Client: What is the target, and where does the binder sit on it?

Consultant: It is the sulfurtransferase TusB from Acinetobacter, possibly just one domain of it. The site spans helices, strands and loops, with both hydrophobic and polar side chains.

Client: The binder is a nanobody, and I number both chains sequentially, with no antibody scheme.

The target is: MQSISTLYIVQASFARIEQCLVELEHLIQPQDAVILMEDSVFALSLPVENHPMEKLQVLYVLESDAHLIPAHLSTLVNIINYVDFAQMVQNAEKVITWK

The starting nanobody is: DVQLVESGGGVVQPGGSLRLSCVASGYTGGFFEMGWYRQAPGKEREKVAHITLSGSTYYADSAKGRFTISRDESKNTVYLQMNSLRPEDTAAYYCRAIPARTFPVYWGQGTLVTVSS

In silico complex, binder last:
């Protein structure tokens, strides 16, 4: 029996994103997923110890933000459209917005 | 739990075709994503194609125009039709799935595709 899986919708501003990663490090479990939206996609470029996204098997970015993904990380990110995102929010066990 | 079983691999000549199948069992809620990855000897595993819960399809550049992913929801099966095969397509092909509602990733055991003259 699995623990509850959480979708974290991360919408931190550029100024907040480093602190957001610190907070998420303590919350994210391997069965969770993260979608990085807008400025939060810059989290992928930050050189941090124990990057919380490394715990995850599933990391999402919207098509509209995909141009912000560093090229060397493109295979680690699942790009989705808004229809898929809406269905994910509708169907996921738990959804939390993290700003 | 979710189990993924691939089939349809084999040895073909360049220009040939193969159809891979991946049957999912142990889960009835559908999948946010099902797809195919491949790994050639000495290389990292790479995405080939995937299909989402909404039915959207996505292809790697190397697969576009030659490969088609499709799904039969009644059989919990995803297919990869591979046409115009090249020696560079030689790899182990793995099915990958993410169930709806949750986010653990499941992998199949792989099926080998060899393209050689």
């Amino acid at each position: 029996m699995q623990s509850i899986s959480t979708l974290y919708i991360v919408q931190a501003s550029f100024a907040r994103i480093e602190q957001c990663l610190v907070e998420l490090e303590h919350l994210i479990q391997p069965q969770d997923a993260v979608i990085l939206m807008e400025d939060s996609v810059f989290a992928l470029s930050l050189p941090v110890e124990n990057h919380p996204m490394e715990k995850l098997q599933v990391l999402y970015v919207l098509e509209s933000d995909a141009h912000l993904i560093p090229a060397h990380l493109s295979t680690l990110v699942n790009i989705i459209n808004y229809v898929d995102f809406a269905q994910m929010v509708q169907n996921a066990e738990k959804v939390i917005t993290w700003k | 739990d979710v189990q993924l079983v691939e089939s349809g691999g084999g040895v073909v000549q360049p220009g040939g075709s193969l159809r891979l199948s991946c049957v999912a069992s142990g889960y009835t809620g559908g999948f946010f994503e099902m797809g195919w990855y491949r790994q050639a000897p000495g290389k990292e595993r790479e995405k080939v194609a995937h299909i989402t819960l909404s039915g959207s399809t996505y292809y790697a550049d190397s697969a576009k125009g030659r490969f088609t992913i499709s799904r039969d929801e009644s059989k919990n099966t995803v297919y990869l039709q591979m046409n115009s095969l090249r020696p560079e397509d030689t790899a182990a092909y793995y099915c990958r799935a993410i169930p709806a509602r949750t986010f653990p990733v499941y992998w199949g055991q792989g099926t080998l595709v060899t393209v050689s003259s």

Consultant: Every structure and outcome here is a computed estimate, and none is measured.

Client: The first trial is T52S in the binder's CDR2, where threonine hydrogen-bonds to and packs against target D84.

Consultant: It ranks far lower than the starting design, which remains our baseline. No reliable binding pose emerges. Serine keeps the hydroxyl, so the missing methyl probably supplies packing or orients that group.

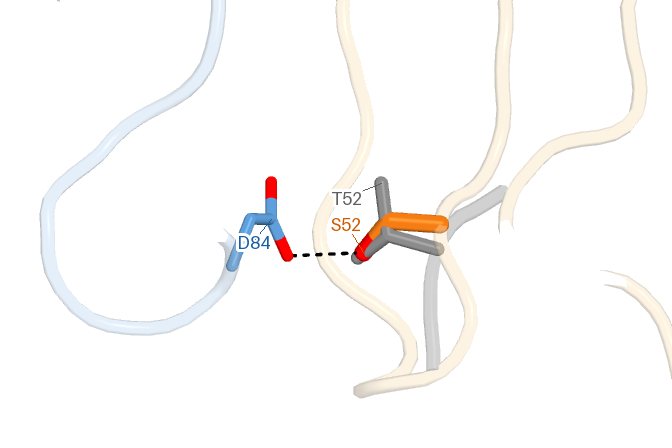
Binder substitution T52S beside target D84, with the old side chain gray, the new one orange and target residues blue. The close-ups each come from a single predicted structure, whose polar contacts are dashed; only those that persist from model to model count as bonds in the text.

Client: What about F32V in CDR1? Phenylalanine rests against target M88 and N91.

Consultant: The ranking is about level, so the baseline stays. Valine touches target Y60 and M88, suggesting that a smaller hydrophobic group can serve here.

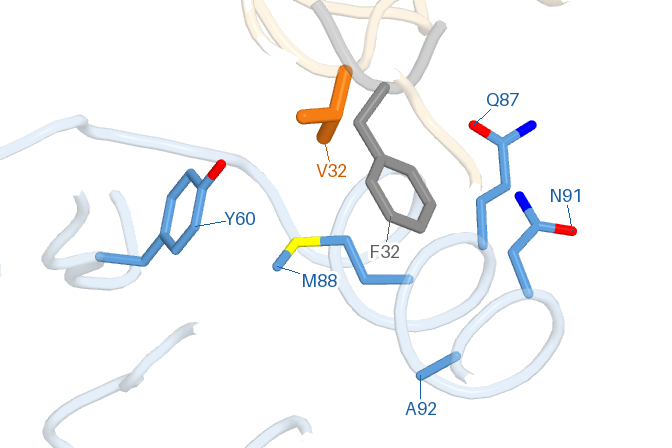
F32V with target Y60, M88 and N91.

Client: Binder Y58, in CDR2, hydrogen-bonds to target E63. How does Y58W fare?

Consultant: The calculation has no real preference, and tyrosine stays. Tryptophan makes no lasting contact with the target, so that hydrogen bond appears dispensable.

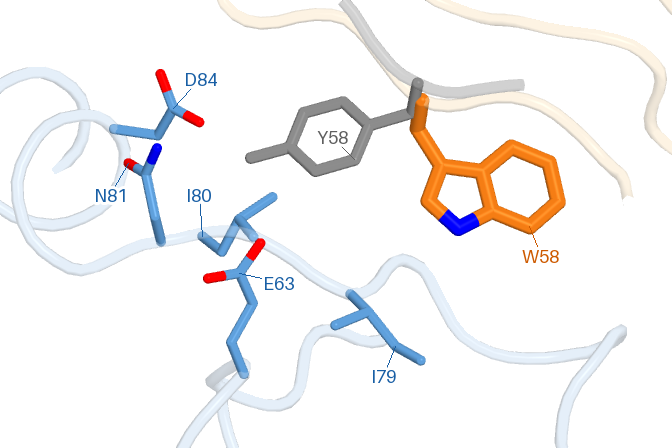
Y58W with target E63, I79 and N81.

Client: In CDR3, binder T102 lies against target E93. What does T102R do?

Consultant: The modelled interaction gets stronger, and this becomes the baseline. Arginine forms a salt bridge with target E93, packs against S5 and hydrogen-bonds to the S3 backbone. Its reach and positive charge plausibly suit this polar, acidic spot.

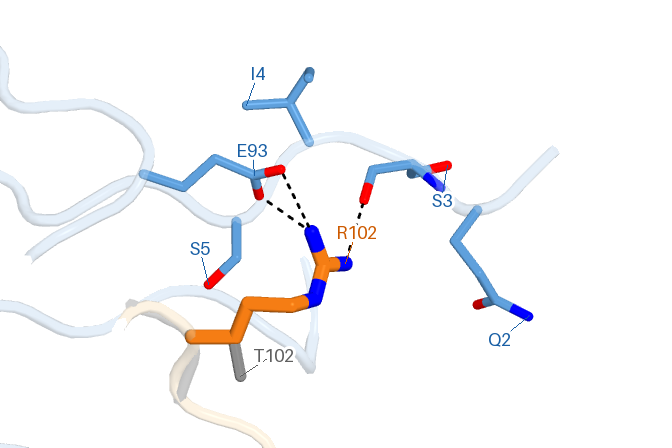
T102R with target S3, S5 and E93.

Client: Binder Y58 now contacts target I79 and I80 and hydrogen-bonds to the N81 backbone. And with Y58N?

Consultant: That ranks lower and is dropped. The model cannot place the binder with confidence. Since tryptophan is tolerated, asparagine may lack the size or ring surface needed here.

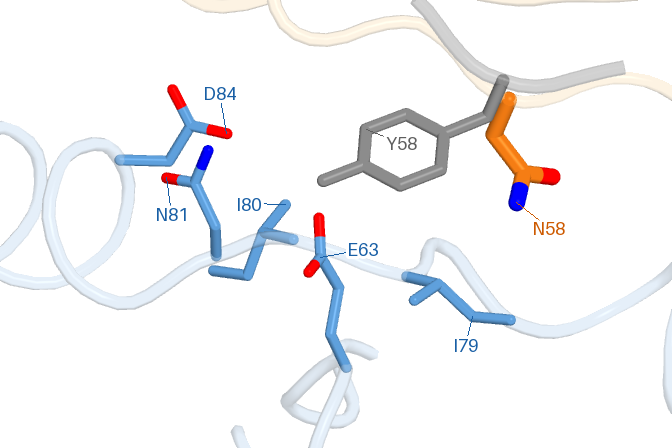
Y58N with target I79, I80 and N81.

Client: Binder F32 still touches target M88 and N91. What happens with F32M?

Consultant: The prediction is essentially unchanged, so we keep phenylalanine. Methionine settles against target Y60, D84 and M88. As with valine, being hydrophobic seems to matter more than shape.

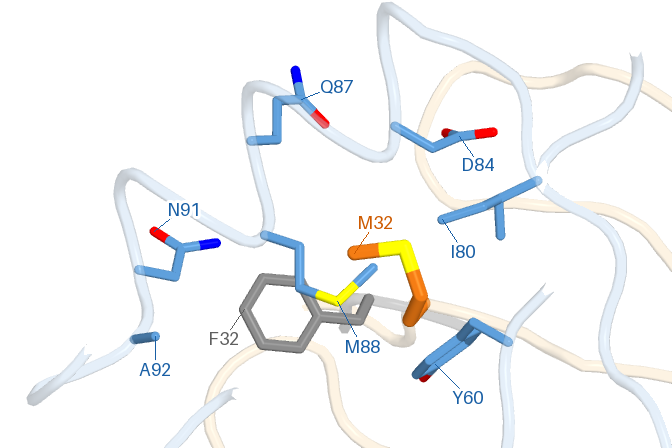
F32M with target Y60, D84 and M88.

Client: Consider F103L in CDR3. Phenylalanine nestles among target T6, L7, A33, V58, Y60, M88 and A92, and its backbone hydrogen-bonds to S5.

Consultant: It ranks about the same and is not carried forward. Leucine holds no steady contact, while binder F32 picks up target I4 and binder H50 bonds to target N78. Rearrangement may compensate, but the contacts do not really explain why the loss costs so little.

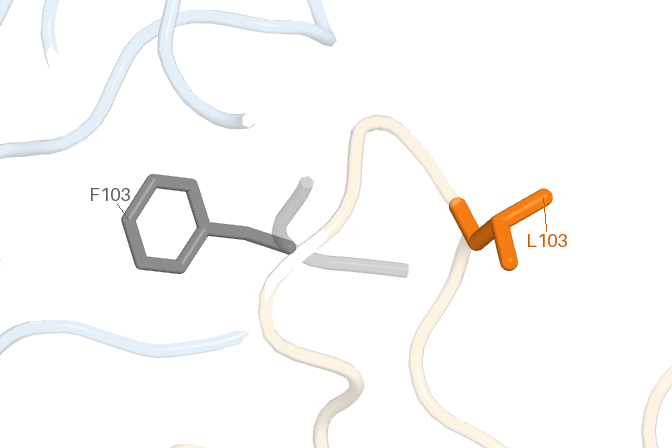
F103L, with the old binder laid onto the new pose and no target residue close enough to draw.

Client: Binder E33, in CDR1, packs against target N78. How about E33V?

Consultant: It is favored by the calculation and joins T102R in the baseline. Valine only grazes target Y60 and N78, while binder T52 gains contact with target I80 and binder S54 bonds to target N81. The benefit may come from removing a charge that has no partner across the interface.

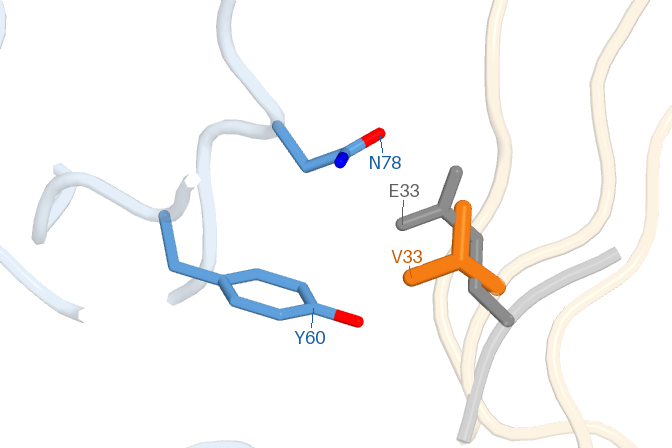
E33V with target Y60 and N78.

Client: On this baseline, binder Y58 hydrogen-bonds to target E63 and lies against I79. What does Y58N do here?

Consultant: The modelled interaction gets weaker, so tyrosine stays. Asparagine hardly reaches target I79, and binder S56 switches its hydrogen bond from target N81 to E63. Again, the side chain is probably too small.

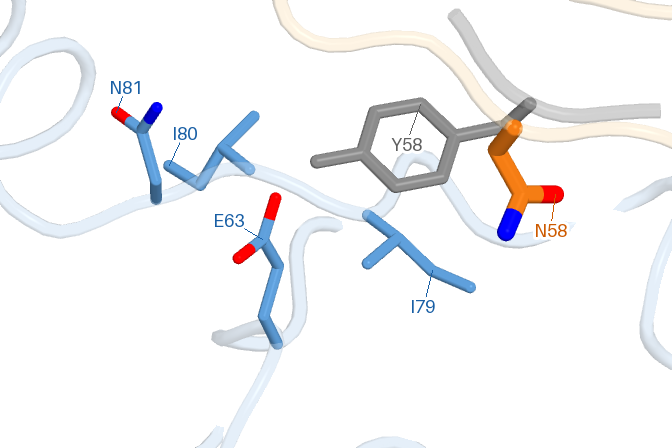
Y58N with target E63, I79 and N81.

Client: In CDR3, binder I98 touches target V58. What comes of I98W?

Consultant: It ranks far higher and becomes the baseline. Tryptophan covers both V58 and N78 of the target, and the pose shifts. Binder Y27 now bonds to the target's Q2 backbone, and binder G30 to its M1 backbone. The broad ring probably fills this space better, though some of the gain may come from the new grip on the N-terminus.

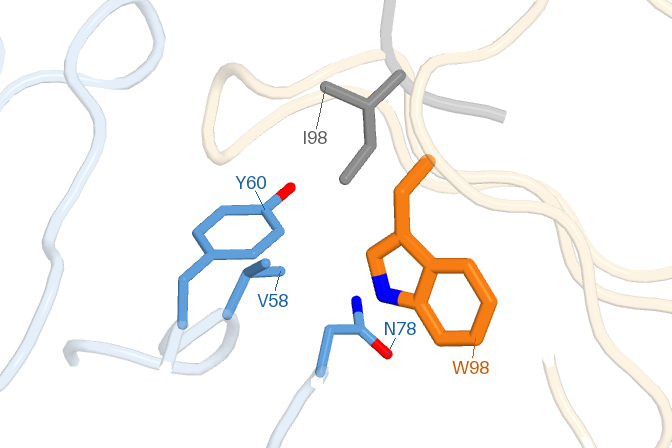
I98W with target V58, Y60 and N78.

Client: Binder F32 now sits among target M1, Y60, I80, D84 and M88. What about F32R?

Consultant: It is predicted to destabilize the complex severely, and we discard it. No dependable pose is found. Despite the acidic D84, this patch is mostly hydrophobic, so burying a charge is likely costly. That fits the earlier tolerance of valine and methionine.

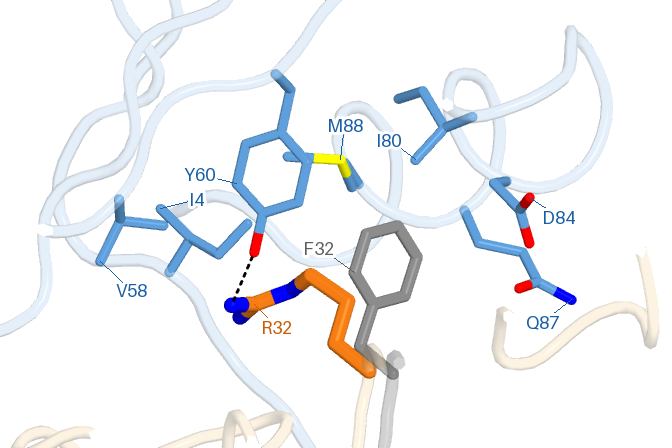
F32R with target Y60, I80, D84 and M88.

Client: In CDR2, binder S56 hydrogen-bonds to target E63 and touches N81. How does S56Q compare?

Consultant: It comes out roughly even, leaving serine in place. Glutamine makes the same contacts, so either polar side chain seems adequate.

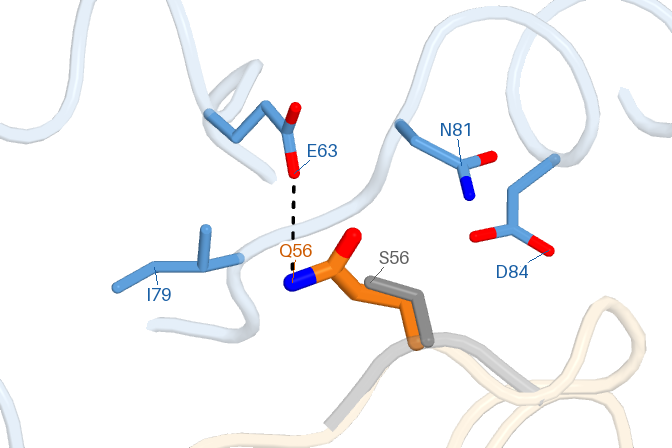
S56Q with target E63 and N81.

Client: Binder W98 spans target V58 and N78. What is the effect of W98F?

Consultant: The modelled interaction gets stronger, and phenylalanine enters the baseline. It touches the same residues, while binder Y37 loses a hydrogen bond to the target's T75 backbone. The contacts do not explain the gain, though the smaller ring may fit more comfortably.

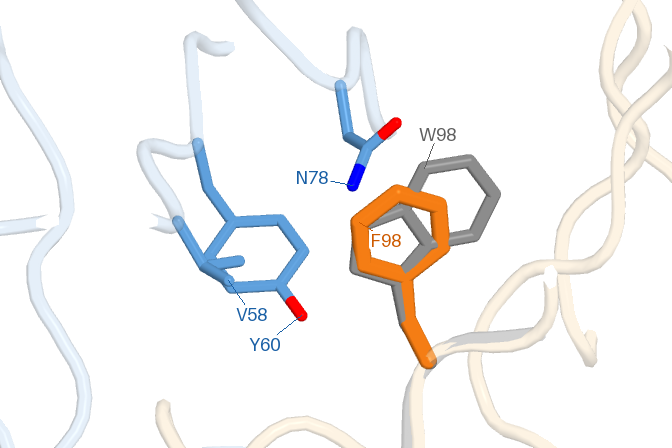
W98F with target V58, Y60 and N78.

Client: Binder V33 now packs against target N78. And V33P?

Consultant: The calculation strongly disfavors it, so valine stays. The binder has no convincing placement. Proline restricts the backbone and lacks an amide hydrogen, which could distort the end of CDR1.

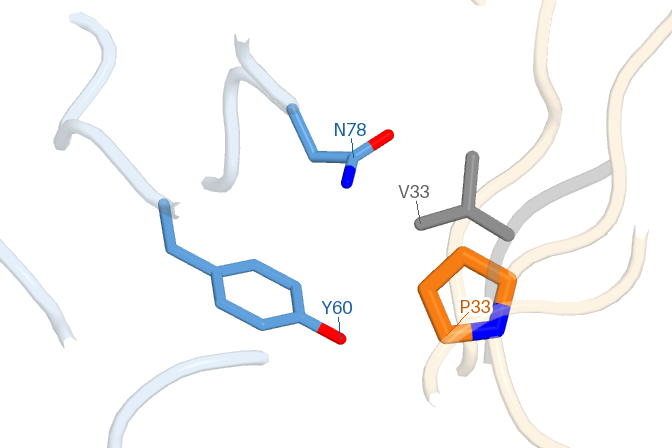
V33P with target Y60 and N78.

Client: Binder V105, in CDR3, just brushes target V58. What does V105Y give?

Consultant: The ranking hardly moves, and the baseline stands. Tyrosine packs against target V58 and hydrogen-bonds to Q57. These contacts may be too peripheral to add much.

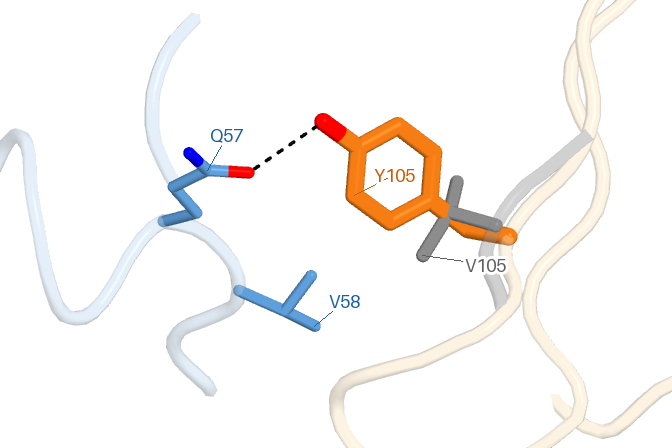
V105Y with target Q57 and V58.

Client: Binder Y58 currently hydrogen-bonds to target S74 and rests on I79. How about Y58H?

Consultant: They rank about equally, and we retain tyrosine. Histidine packs against target E63 and I79, bonding to E63 and the I79 backbone. With tryptophan also tolerated and asparagine disfavored, an aromatic ring looks like the common requirement.

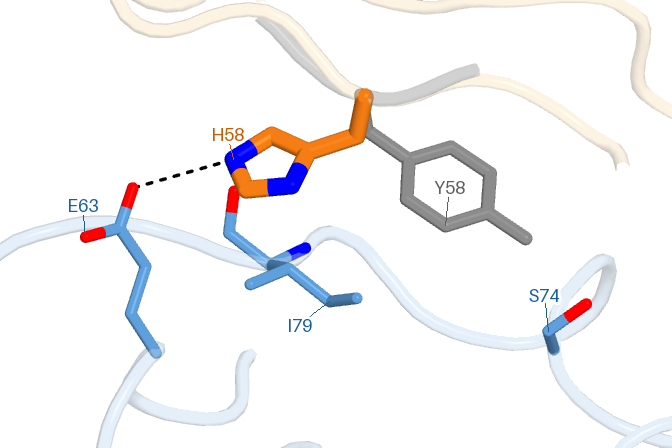
Y58H with target E63, S74 and I79.

Client: Binder R102 now packs against target I28 and D32, hydrogen-bonds to the Q29, K55 and L56 backbones, and pairs its own backbone with P30 and D32. What happens with R102T?

Consultant: It ranks lower, so arginine stays. Threonine preserves the backbone pairing and touches target L56, but loses the bonds to Q29, K55 and L56. Arginine is favored in both poses with different partners, so its reach and hydrogen-bond donors probably matter more than any particular salt bridge.

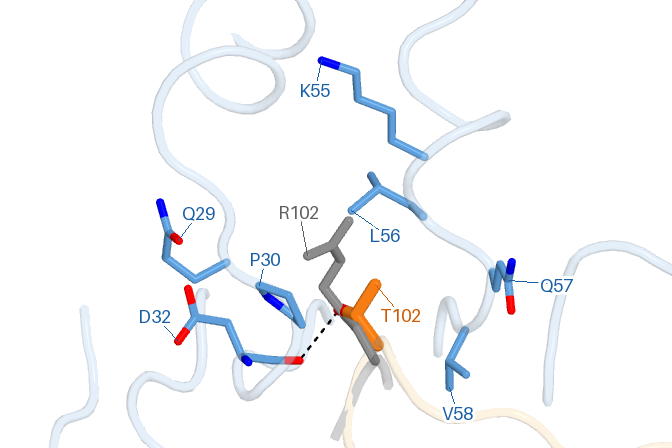
R102T with target Q29, P30, D32, K55 and L56.

Client: In CDR1, binder G29 makes a backbone-to-backbone hydrogen bond with target M1. What about G29R?

Consultant: There is no appreciable predicted change, and glycine stays. Arginine packs against target M1 in place of the hydrogen bond, apparently an even trade.

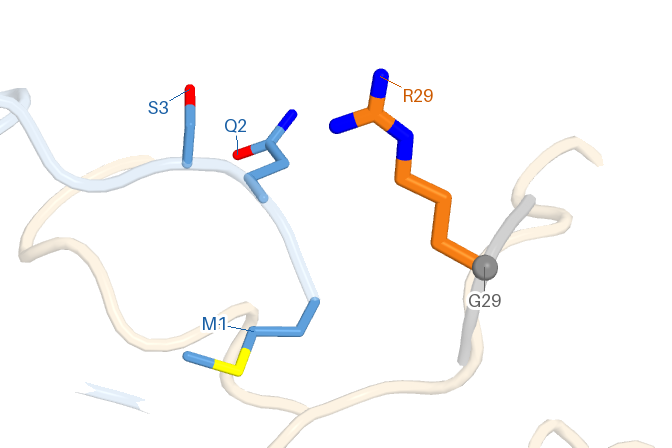
G29R with target M1, Q2 and S3.

Client: Which design is best overall?

Consultant: The one carrying E33V, I98F and T102R. It ranks far higher than the start, and its interface is predicted with confidence.

Its sequence is: DVQLVESGGGVVQPGGSLRLSCVASGYTGGFFVMGWYRQAPGKEREKVAHITLSGSTYYADSAKGRFTISRDESKNTVYLQMNSLRPEDTAAYYCRAFPARRFPVYWGQGTLVTVSS

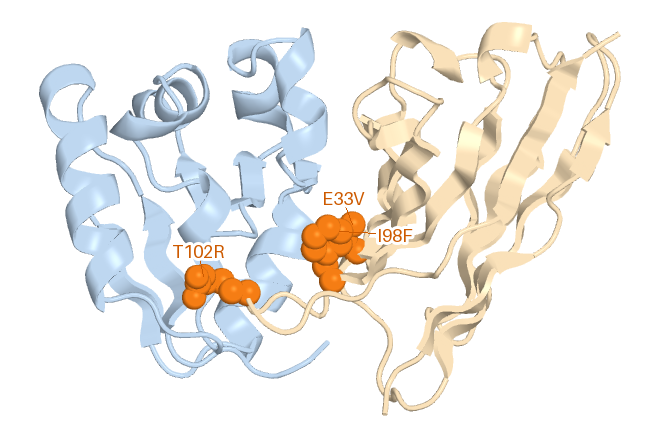
The whole final complex, with the target pale blue, the binder pale orange and the side chains that differ from the start as orange spheres.

Client: So what does this target want from a binder?

Consultant: The predictions favor an aromatic side chain at binder position 98, against target V58 and N78, with phenylalanine ahead of tryptophan and tryptophan well ahead of isoleucine. They favor arginine at 102, reaching the target's backbone, and valine over glutamate at 33. Position 32 suits a hydrophobic residue facing target Y60 and M88, position 52 threonine against target D84, and position 58 an aromatic ring near target I79.

Binder CDR1 and CDR3 also hold the target's N-terminus, largely through backbone hydrogen bonds. Positions 29, 56, 103 and 105 each tolerate the substitution tried, without predicted gain. The calculations argue against arginine at 32, proline at 33, serine at 52, asparagine at 58 and threonine at 102.